Student: How does an antibody grip a site that mixes acidic side chains, an arginine, a histidine and stretches of exposed backbone? The target is a mucin-binding protein from Bacilli, possibly a single domain of it, and the binder is an antibody Fv.

Target: TASKPASDSVDGLTQDSKDNVQTIIDTSNQEAANVTYIDDKTGKTLSAKHLTGDYGSTDPYRTGDTIADYEKQGYQLVSNNYPTHGVVYNQDGTVQSFEVHLTHGTTPVGPN

Starting binder: VH: EVQLVESGGGLVQPGGSLRLSCAASGFTISNSIMHWVRQAPGKGLEWVASINLKNGNTYYADSVKGRFTISADTSKNTAYLQMNSLRAEDTAVYYCAREENNIGMAYWGQGTLVTVSS VL: DIQMTQSPSSLSASVGDRVTITCRASQSISFDLAWYQQKPGKAPKLLIYSARRLQSGVPSRFSGSRSGTDFTLTISSLQPEDFATYYCQQLFDLPLTFGQGTKVEIK

A model of the two together, with the target as the first chain:
């Protein structure tokens, strides 16, 4: 039953400061996820969303509004691996990472 | 090429049990969300249960909680719905459906009829 | 629970007509809405996902749009094969819920 990731804080007696971030996440029962919006033509990150939540919960964040805003700027959606129903915090201290990939035929313009 | 085939429906008395199967071909069900959706004769669609095969989580409509169990066997590429304590209002065609991430229920089986009658 | 109120419950139309079906969510569901077509004796078929995106293989006469919690399926020029019942479904939160359906009949 011991299938936890190796990065988990298992001994706080000897290295308190270097384990504190992972231990705080574990002891607070908080997990994290990142959603990165990427321009495939340039390889650059357009934006990122950092999410946190309690173990066992599902985050209400959805990508659709952000994707729609980029589409108004001339982007087209390529791929999106963010879960349809929201991320479920069940990774026991491992930060979940998701990517939304966008492209464009011409140089994007601002949101107006 | 992608197919879902339900089986296991039939006539059963109230209080009885049935187990439905949803055999998938043309894709592997791993990392999919599989659903059961039912439709009573002449009525609309009602979501029944889901299993997220990436994380193992299961979810149920209130009307079936405690009576129905969704499961899957990835080695057989098959999802299941165990239905216990059946009631007349459970009479319906039961569809299985595969949800693709960020796309709704893109693939459906043709359904299997469950009739719960004295 | 999120309720999906679909209207009208039925409509009659002729081939070539523009048909509009609406669906209202009881709360915000972002773009997490799908539209399905169902013909008698057949399983539902996905038409539109993410409120506005056309599923592969679906004719371009079908389109979807969102205004707040109001969602619209439009068939720009109805064809004989489009006479069916249409359902919306929210995928934002559990329990997943469908609208009551709209039957589109031949006039």
């Amino acid at each position: 039953t011991a299938s936890k990731p190796a990065s988990d804080s298992v001994d706080g007696l000897t290295q308190d400061s270097k384990d504190n971030v992972q231990t705080i996440i574990d002891t607070s029962n908080q997990e994290a996820a990142n959603v990165t919006y990427i321009d495939d033509k340039t390889g650059k990150t357009l934006s990122a969303k950092h999410l946190t939540g309690d173990y066992g919960s599902t985050d209400p964040y959805r990508t659709g509004d952000t994707i729609a805003d980029y589409e108004k700027q001339g982007y087209q959606l390529v791929s999106n691996n963010y879960p349809t129903h929201g991320v479920v915090y069940n990774q026991d201290g491992t930060v979940q990472s998701f990517e939304v990939h966008l492209t464009h035929g011409t140089t994007p313009v601002g949101p107006n | 090429e992608v197919q879902l085939v339900e089986s296991g429906g039939g006539l059963v008395q109230p209080g009885g049990s049935l187990r439905l199967s949803c055999a998938a071909s043309g894709f592997t069900i791993s990392n999919s969300i599989m659903h059961w959706v039912r439709q009573a004769p002449g009525k609309g669609l009602e979501w029944v249960a889901s299993i997220n095969l990436k994380n193992g989580n299961t979810y149920y409509a209130d009307s079936v909680k405690g009576r129905f169990t969704i499961s899957a066997d990835t080695s057989k590429n098959t999802a299941y719905l165990q239905m216990n304590s059946l009631r007349a209002e459970d009479t319906a065609v039961y569809y299985c459906a595969r949800e693709e991430n960020n796309i709704g229920m893109a693939y459906w089986g043709q359904g299997t009829l469950v009739t719960v009658s004295s | 629970d999120i309720q999906m109120t679909q209207s009208p419950s039925s409509l009659s139309a002729s081939v070539g007509d523009r048909v509009t079906i609406t669906c209202r969510a009881s709360q915000s569901i972002s773009f997490d809405l799908a539209w399905y077509q169902q013909k008698p004796g057949k399983a539902p078929k996905l038409l539109i996902y993410s409120a506005r995106r056309l599923q592969s293989g679906v004719p371009s006469r079908f389109s979807g749009s969102r205004s707040g919690t109001d969602f619209t399926l439009t068939i720009s020029s109805l064809q004989p094969e489009d006479f069916a019942t249409y359902y919306c479904q929210q995928l934002f939160d559990l329990p997943l819920t469908f609208g009551q359906g709209t039957k589109v009949e031949i006039k």

Tutor: It needs partners for both kinds of charge, as well as hydrogen bonds and close packing. All structures and binding outcomes here are computed, not measured. H: and L: mark the binder's heavy and light chains, target residues have no prefix, and numbering runs sequentially along each chain. Each variant is compared with the parent, the best design so far.

Student: The first variant combines L:R52Y and L:F92Y. L:Arg52 in CDR-L2 forms a salt bridge with Glu71, while L:Phe92 in CDR-L3 lies against Arg62 and hydrogen-bonds to it through its own backbone. What happens?

Tutor: It ranks higher and becomes the parent. L:Tyr52 hydrogen-bonds to Glu71 and rests against it, and L:Tyr92 keeps the Arg62 contacts. Tyrosine's added packing may repay the lost salt bridge, but either mutation could be responsible.

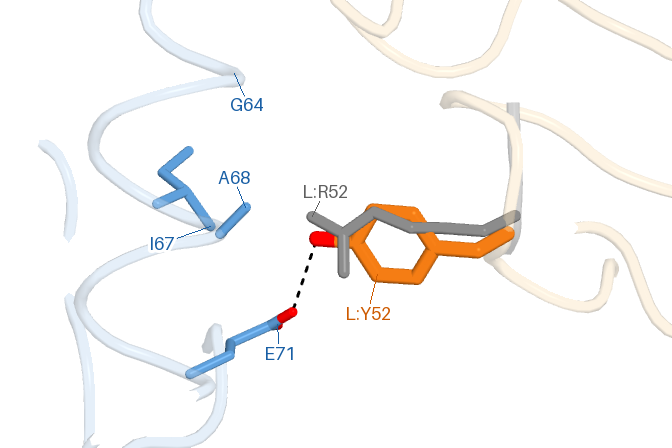
L:R52Y near Ala68 and Glu71, with the old side chain gray, the new one orange and target residues blue. The close-ups each come from a single predicted structure, whose polar contacts are dashed; the description keeps to bonds found in a majority of the models.

Student: What about L:D93S? That CDR-L3 aspartate has no lasting contact with the target.

Tutor: It is predicted to strengthen binding and is carried forward. The serine only grazes His85, but L:Ser30 now meets Arg62, and L:Tyr92 hydrogen-bonds to the Pro60 backbone. A small, neutral residue may let its neighbours settle against the target.

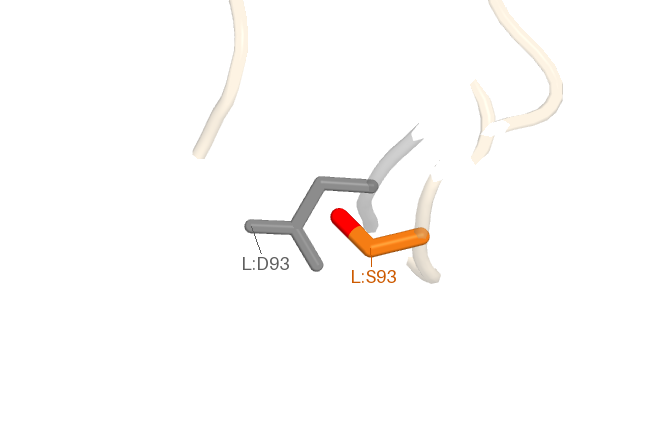
L:D93S, with no target residue near enough to draw.

Student: L:Leu96 in CDR-L3 sits against His85. How does L:L96K fare?

Tutor: It ranks far lower. The lysine touches His85 and hydrogen-bonds to it, but L:Leu91 loses its packing there. Partly burying a positive charge probably costs more than the new bond returns.

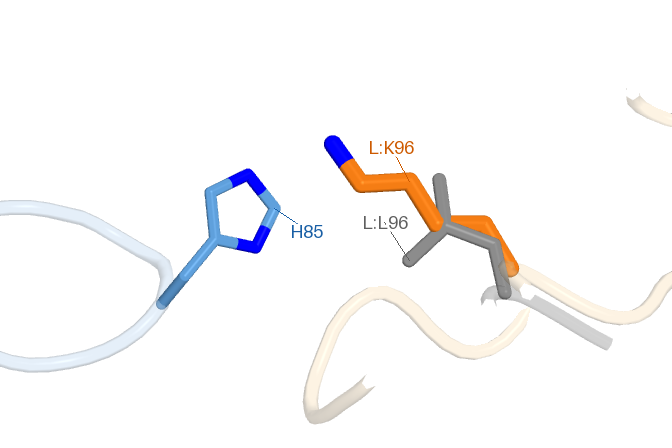
L:L96K beside His85.

Student: Suppose L:S30Y joins L:Y92F. L:Ser30 in CDR-L1 touches Arg62, and L:Tyr92 reaches both Arg62 and Pro60.

Tutor: That pair is predicted to be severely damaging, and no reliable binding arrangement emerges. Phenylalanine lacks the hydroxyl that can bond to Pro60, and a ring replacing L:Ser30 may crowd the loop.

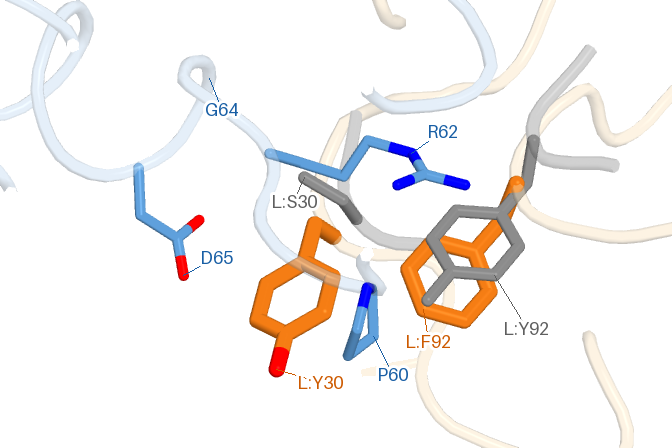
L:S30Y and L:Y92F near Pro60, Arg62 and Asp65.

Student: And L:F31H with L:Y92L? L:Phe31 in CDR-L1 covers Gly64, Asp65 and Ala68, close to the L:Tyr92 contact with Arg62.

Tutor: This variant is predicted to bind much worse, with its placement uncertain. Glycine and alanine leave a flat patch of helix that may suit phenylalanine better than the smaller, more polar histidine. Losing the tyrosine could matter just as much.

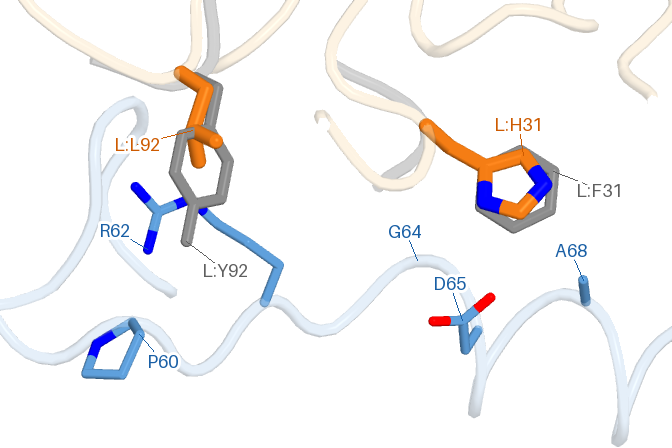
L:F31H and L:Y92L overlaid on the parent's pose, near Pro60, Arg62, Gly64 and Ala68.

Student: H:Glu99 in CDR-H3 touches Thr84 and hydrogen-bonds to His85, while L:Tyr52 bonds to Glu71. What do H:E99D and L:Y52W do together?

Tutor: They are predicted to weaken binding greatly, leaving no trustworthy contacts to inspect. Aspartate may be too short to reach His85, and tryptophan offers Glu71 more bulk but no hydroxyl. Staying within a chemical class need not preserve geometry.

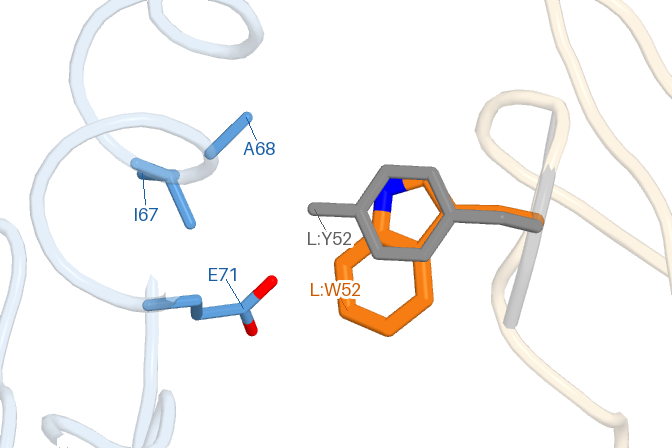
L:Y52W overlaid on the parent's pose, near Ile67, Ala68 and Glu71.

Student: Take L:F31K with L:L96T, which replace the ring on the helix and the leucine against His85.

Tutor: The variant ranks far lower and cannot be placed with confidence. Lysine might in principle pair with Asp65, but both mutations give up hydrophobic surface, a plausible cause of the drop.

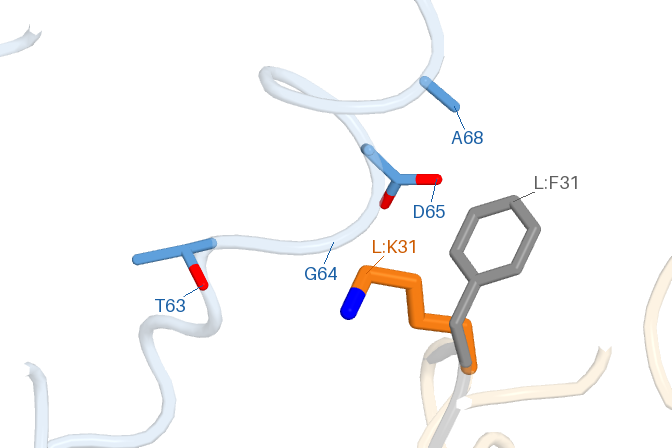
L:F31K overlaid on the parent's pose, near Gly64, Asp65 and Ala68.

Student: What of H:E99Y, H:N101L and L:R53V? H:Glu99 bonds to His85, and H:Asn101 in CDR-H3 to the backbone of Tyr82 and Thr84. L:Arg53 in CDR-L2 pairs with Glu71 and leans on Leu77.

Tutor: Predicted binding is far worse, and the docking is unreliable. Leucine's side chain cannot hydrogen-bond and valine cannot form a salt bridge, so several polar anchors probably go at once. Their separate costs are unknown.

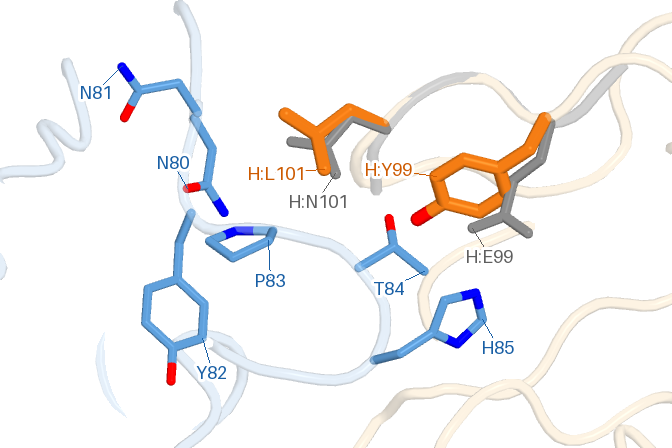
H:E99Y and H:N101L overlaid on the parent's pose, near Tyr82, Thr84 and His85.

Student: How does L:Y92K do alone, given the tyrosine's contacts with Pro60 and Arg62?

Tutor: It ranks lower. Lysine keeps the packing and backbone hydrogen bond with Arg62 but loses the bond to Pro60. That loss, or a positive charge beside the arginine, may explain it.

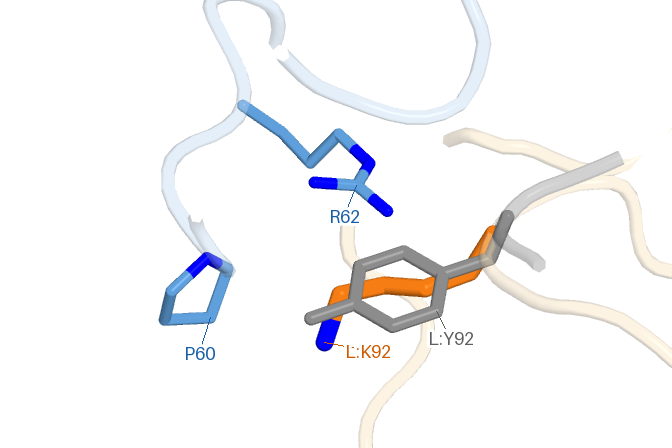
L:Y92K beside Pro60 and Arg62.

Student: L:S30A and L:Y92G shrink two residues that touch Arg62. What follows?

Tutor: Together they are predicted to be very damaging, with no dependable pose. Both hydroxyls and the ring disappear, and glycine may also make CDR-L3 too flexible.

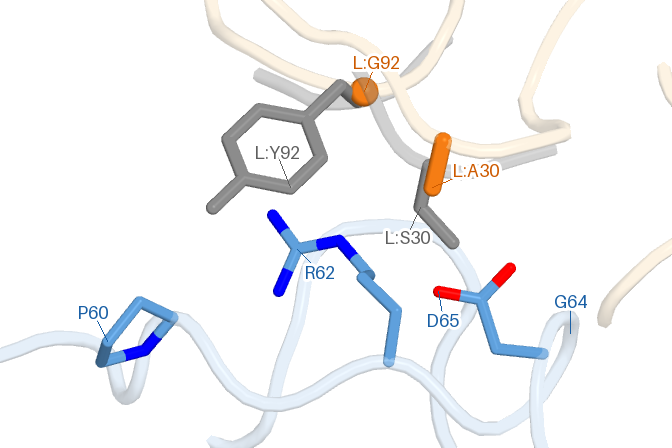
L:S30A and L:Y92G near Pro60, Arg62 and Asp65.

Student: And L:S30F by itself, at the serine next to Arg62?

Tutor: It ranks far lower. Phenylalanine still touches Arg62, and L:Asp32 gains packing there, so the contacts do not explain the result. Taken with the earlier variant containing L:S30Y, it suggests that this position has little room for a ring.

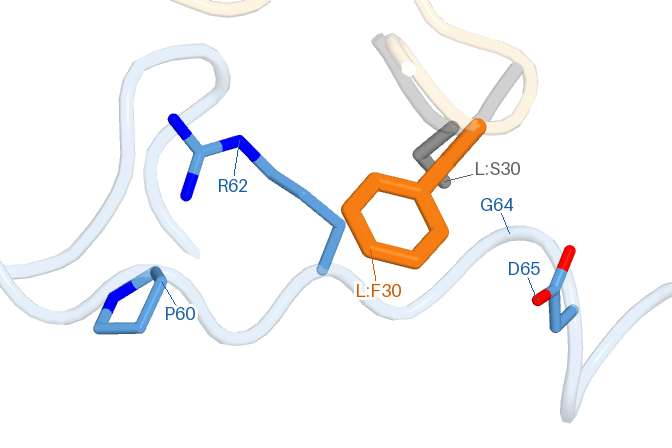
L:S30F near Pro60, Arg62 and Asp65.

Student: L:Ser93 only brushes His85. What does L:S93N do?

Tutor: It is predicted to weaken binding, although asparagine gains a hydrogen bond to Arg62. Serine outranks both aspartate and asparagine here, so small size may matter more than charge alone.

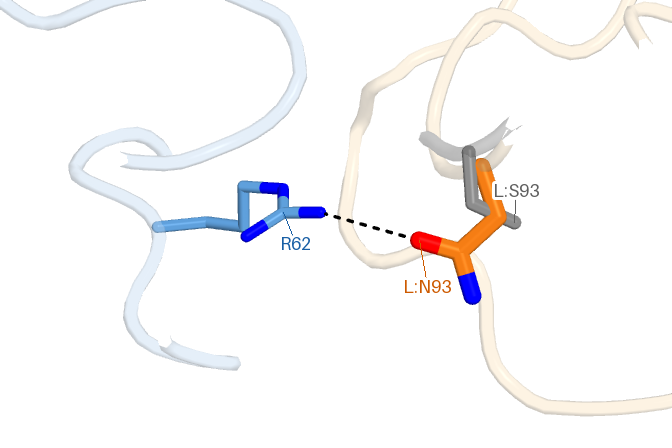
L:S93N beside Arg62.

Student: Consider H:I33N with L:R53Y. H:Ile33 in CDR-H1 hardly reaches His85, and L:Arg53 contacts Glu71 and Leu77.

Tutor: The pair is predicted to bind much worse, and its position on the target is unclear. Losing the Glu71 salt bridge is a plausible cause, though the polar replacement for H:Ile33 may contribute.

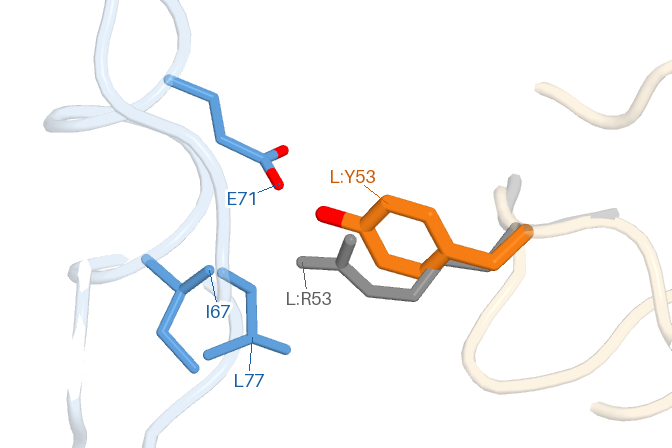
L:R53Y overlaid on the parent's pose, near Ile67, Glu71 and Leu77.

Student: How about H:N102S, L:D32E and L:Y92F? H:Asn102 in CDR-H3 bonds to the backbone of Asn80 and Tyr82, L:Asp32 in CDR-L1 forms a salt bridge with Arg62, and L:Tyr92 bonds to Pro60.

Tutor: This variant ranks lower. H:Ser102 keeps the bond to Asn80 and a backbone bond to Thr84, but loses Tyr82. L:Glu32 touches Arg62 without the salt bridge, and L:Phe92 holds Arg62 but loses Pro60. Each mutation removes a polar link, and any of them could account for the decline.

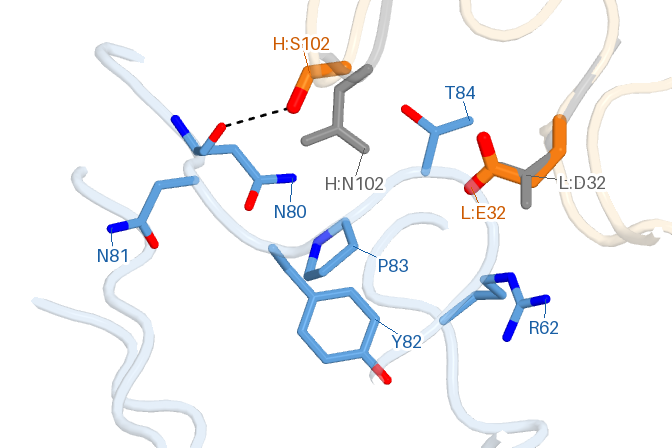
H:N102S and L:D32E near Arg62, Asn80, Tyr82 and Thr84.

Student: Then there is H:I33W with H:T58K and H:I103V. H:Ile33 skims His85, while H:Thr58 in CDR-H2 and H:Ile103 in CDR-H3 make no consistent contact.

Tutor: The trio is predicted to be advantageous, and all three enter the parent. H:Trp33 lies against Thr84 and His85, L:Leu94 now meets His85, and H:Asn101 gains a bond to the Asn80 backbone. H:Lys58 and H:Val103 still lack stable contacts. The large ring may fill space beside the histidine, but no variant isolates its effect.

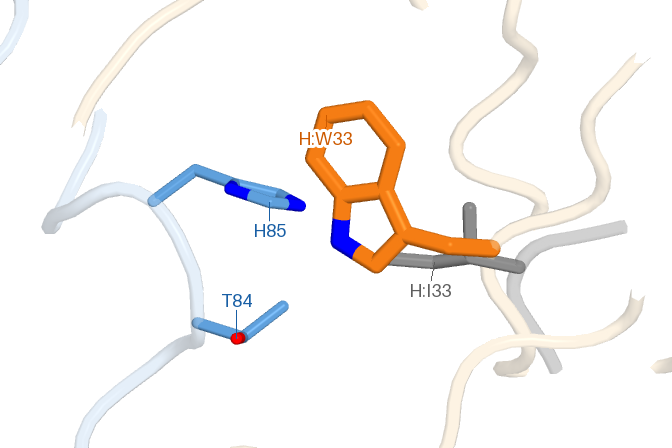
H:I33W beside Thr84 and His85.

Student: H:His35 in CDR-H1 makes only glancing contact with His85. What comes of H:H35N?

Tutor: It is predicted to be tolerated, ranking about level, so the parent stays. Asparagine has no regular contact, and H:Glu99 loses a hydrogen bond that it makes to Thr84 in the parent. Those interactions seem to add little.

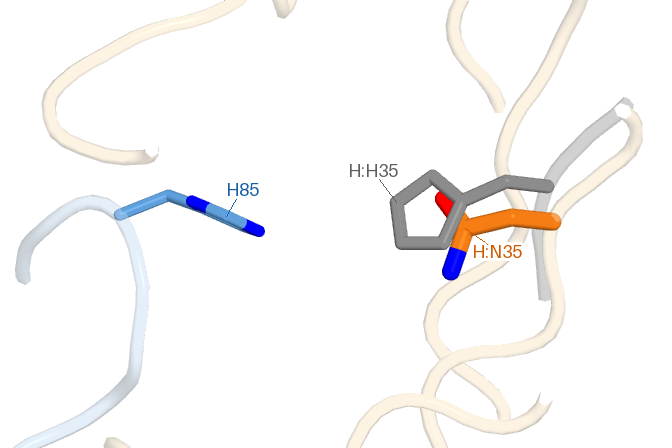
H:H35N near His85.

Student: And L:L94I, at the CDR-L3 leucine that now rests on His85?

Tutor: The ranking hardly moves, and leucine is retained. Isoleucine loses steady contact with His85, which suggests that this contact is peripheral.

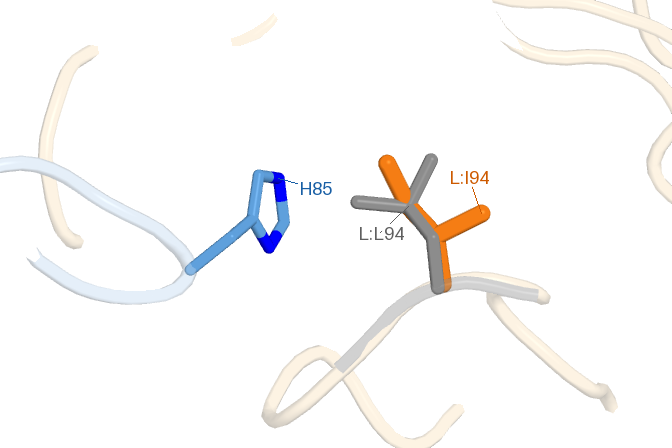
L:L94I near His85.

Student: What does L:F31Y do to the ring over Gly64, Asp65 and Ala68?

Tutor: Predicted binding is about the same, and the parent is kept. Tyrosine covers the same three residues, so the shared six-membered ring probably does the work, with little help from the hydroxyl.

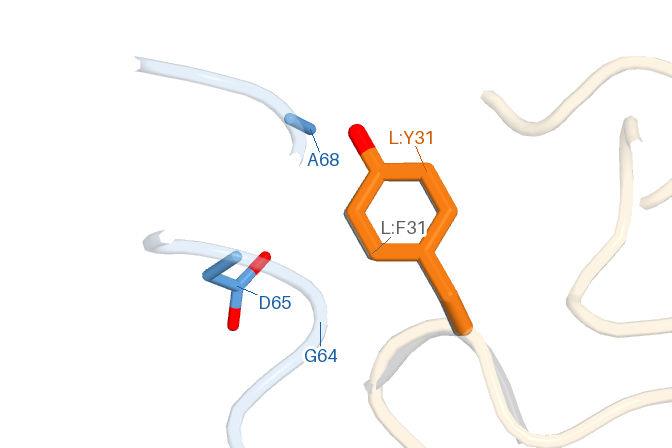
L:F31Y beside Gly64, Asp65 and Ala68.

Student: Which design ranks highest overall?

Tutor: The one carrying H:I33W, H:T58K, H:I103V, L:R52Y, L:F92Y and L:D93S. It ranks far higher than the start, and its interface is predicted with confidence.

Final binder: VH: EVQLVESGGGLVQPGGSLRLSCAASGFTISNSWMHWVRQAPGKGLEWVASINLKNGNKYYADSVKGRFTISADTSKNTAYLQMNSLRAEDTAVYYCAREENNVGMAYWGQGTLVTVSS VL: DIQMTQSPSSLSASVGDRVTITCRASQSISFDLAWYQQKPGKAPKLLIYSAYRLQSGVPSRFSGSRSGTDFTLTISSLQPEDFATYYCQQLYSLPLTFGQGTKVEIK

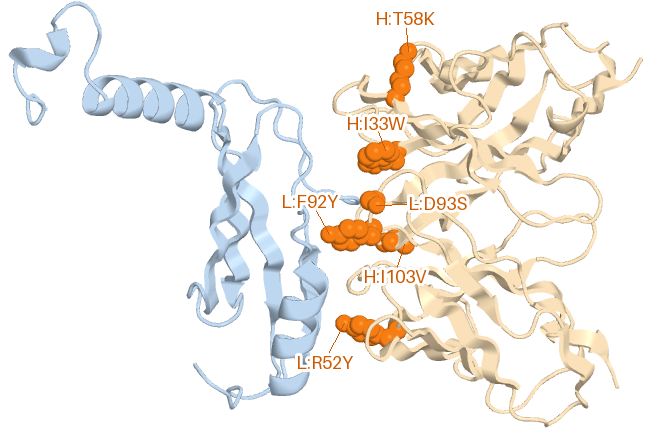
The final complex, with the target pale blue, the binder pale orange and side chains that differ from the start as orange spheres.

Student: So what does this target want from a binder?

Tutor: The predictions favor matched charges with aromatic rings alongside. L:Asp32 pairs with Arg62, while L:Tyr92 lies against that arginine and bonds to Pro60. On the helix, L:Arg53 and L:Tyr52 hold Glu71, framework L:Arg66 pairs with Asp65, and phenylalanine or tyrosine at L:31 covers the flat patch.

They also favor asparagines at H:101 and H:102 to bond to the exposed backbone from Asn80 to Thr84. His85 takes a hydrogen bond with H:Glu99 within a largely hydrophobic surround of H:Trp33, L:Leu91 and L:Leu96. Serine is the preferred residue among those tried at L:30 and L:93, whereas H:35 and L:94 allow some change.

They argue against lysine at L:92 or L:96 and a bulky ring at L:30. Less certainly, since those mutations come in combinations, they argue against removing the ring at L:31 or replacing the polar anchors in CDR-H3, L:Asp32 and L:Arg53.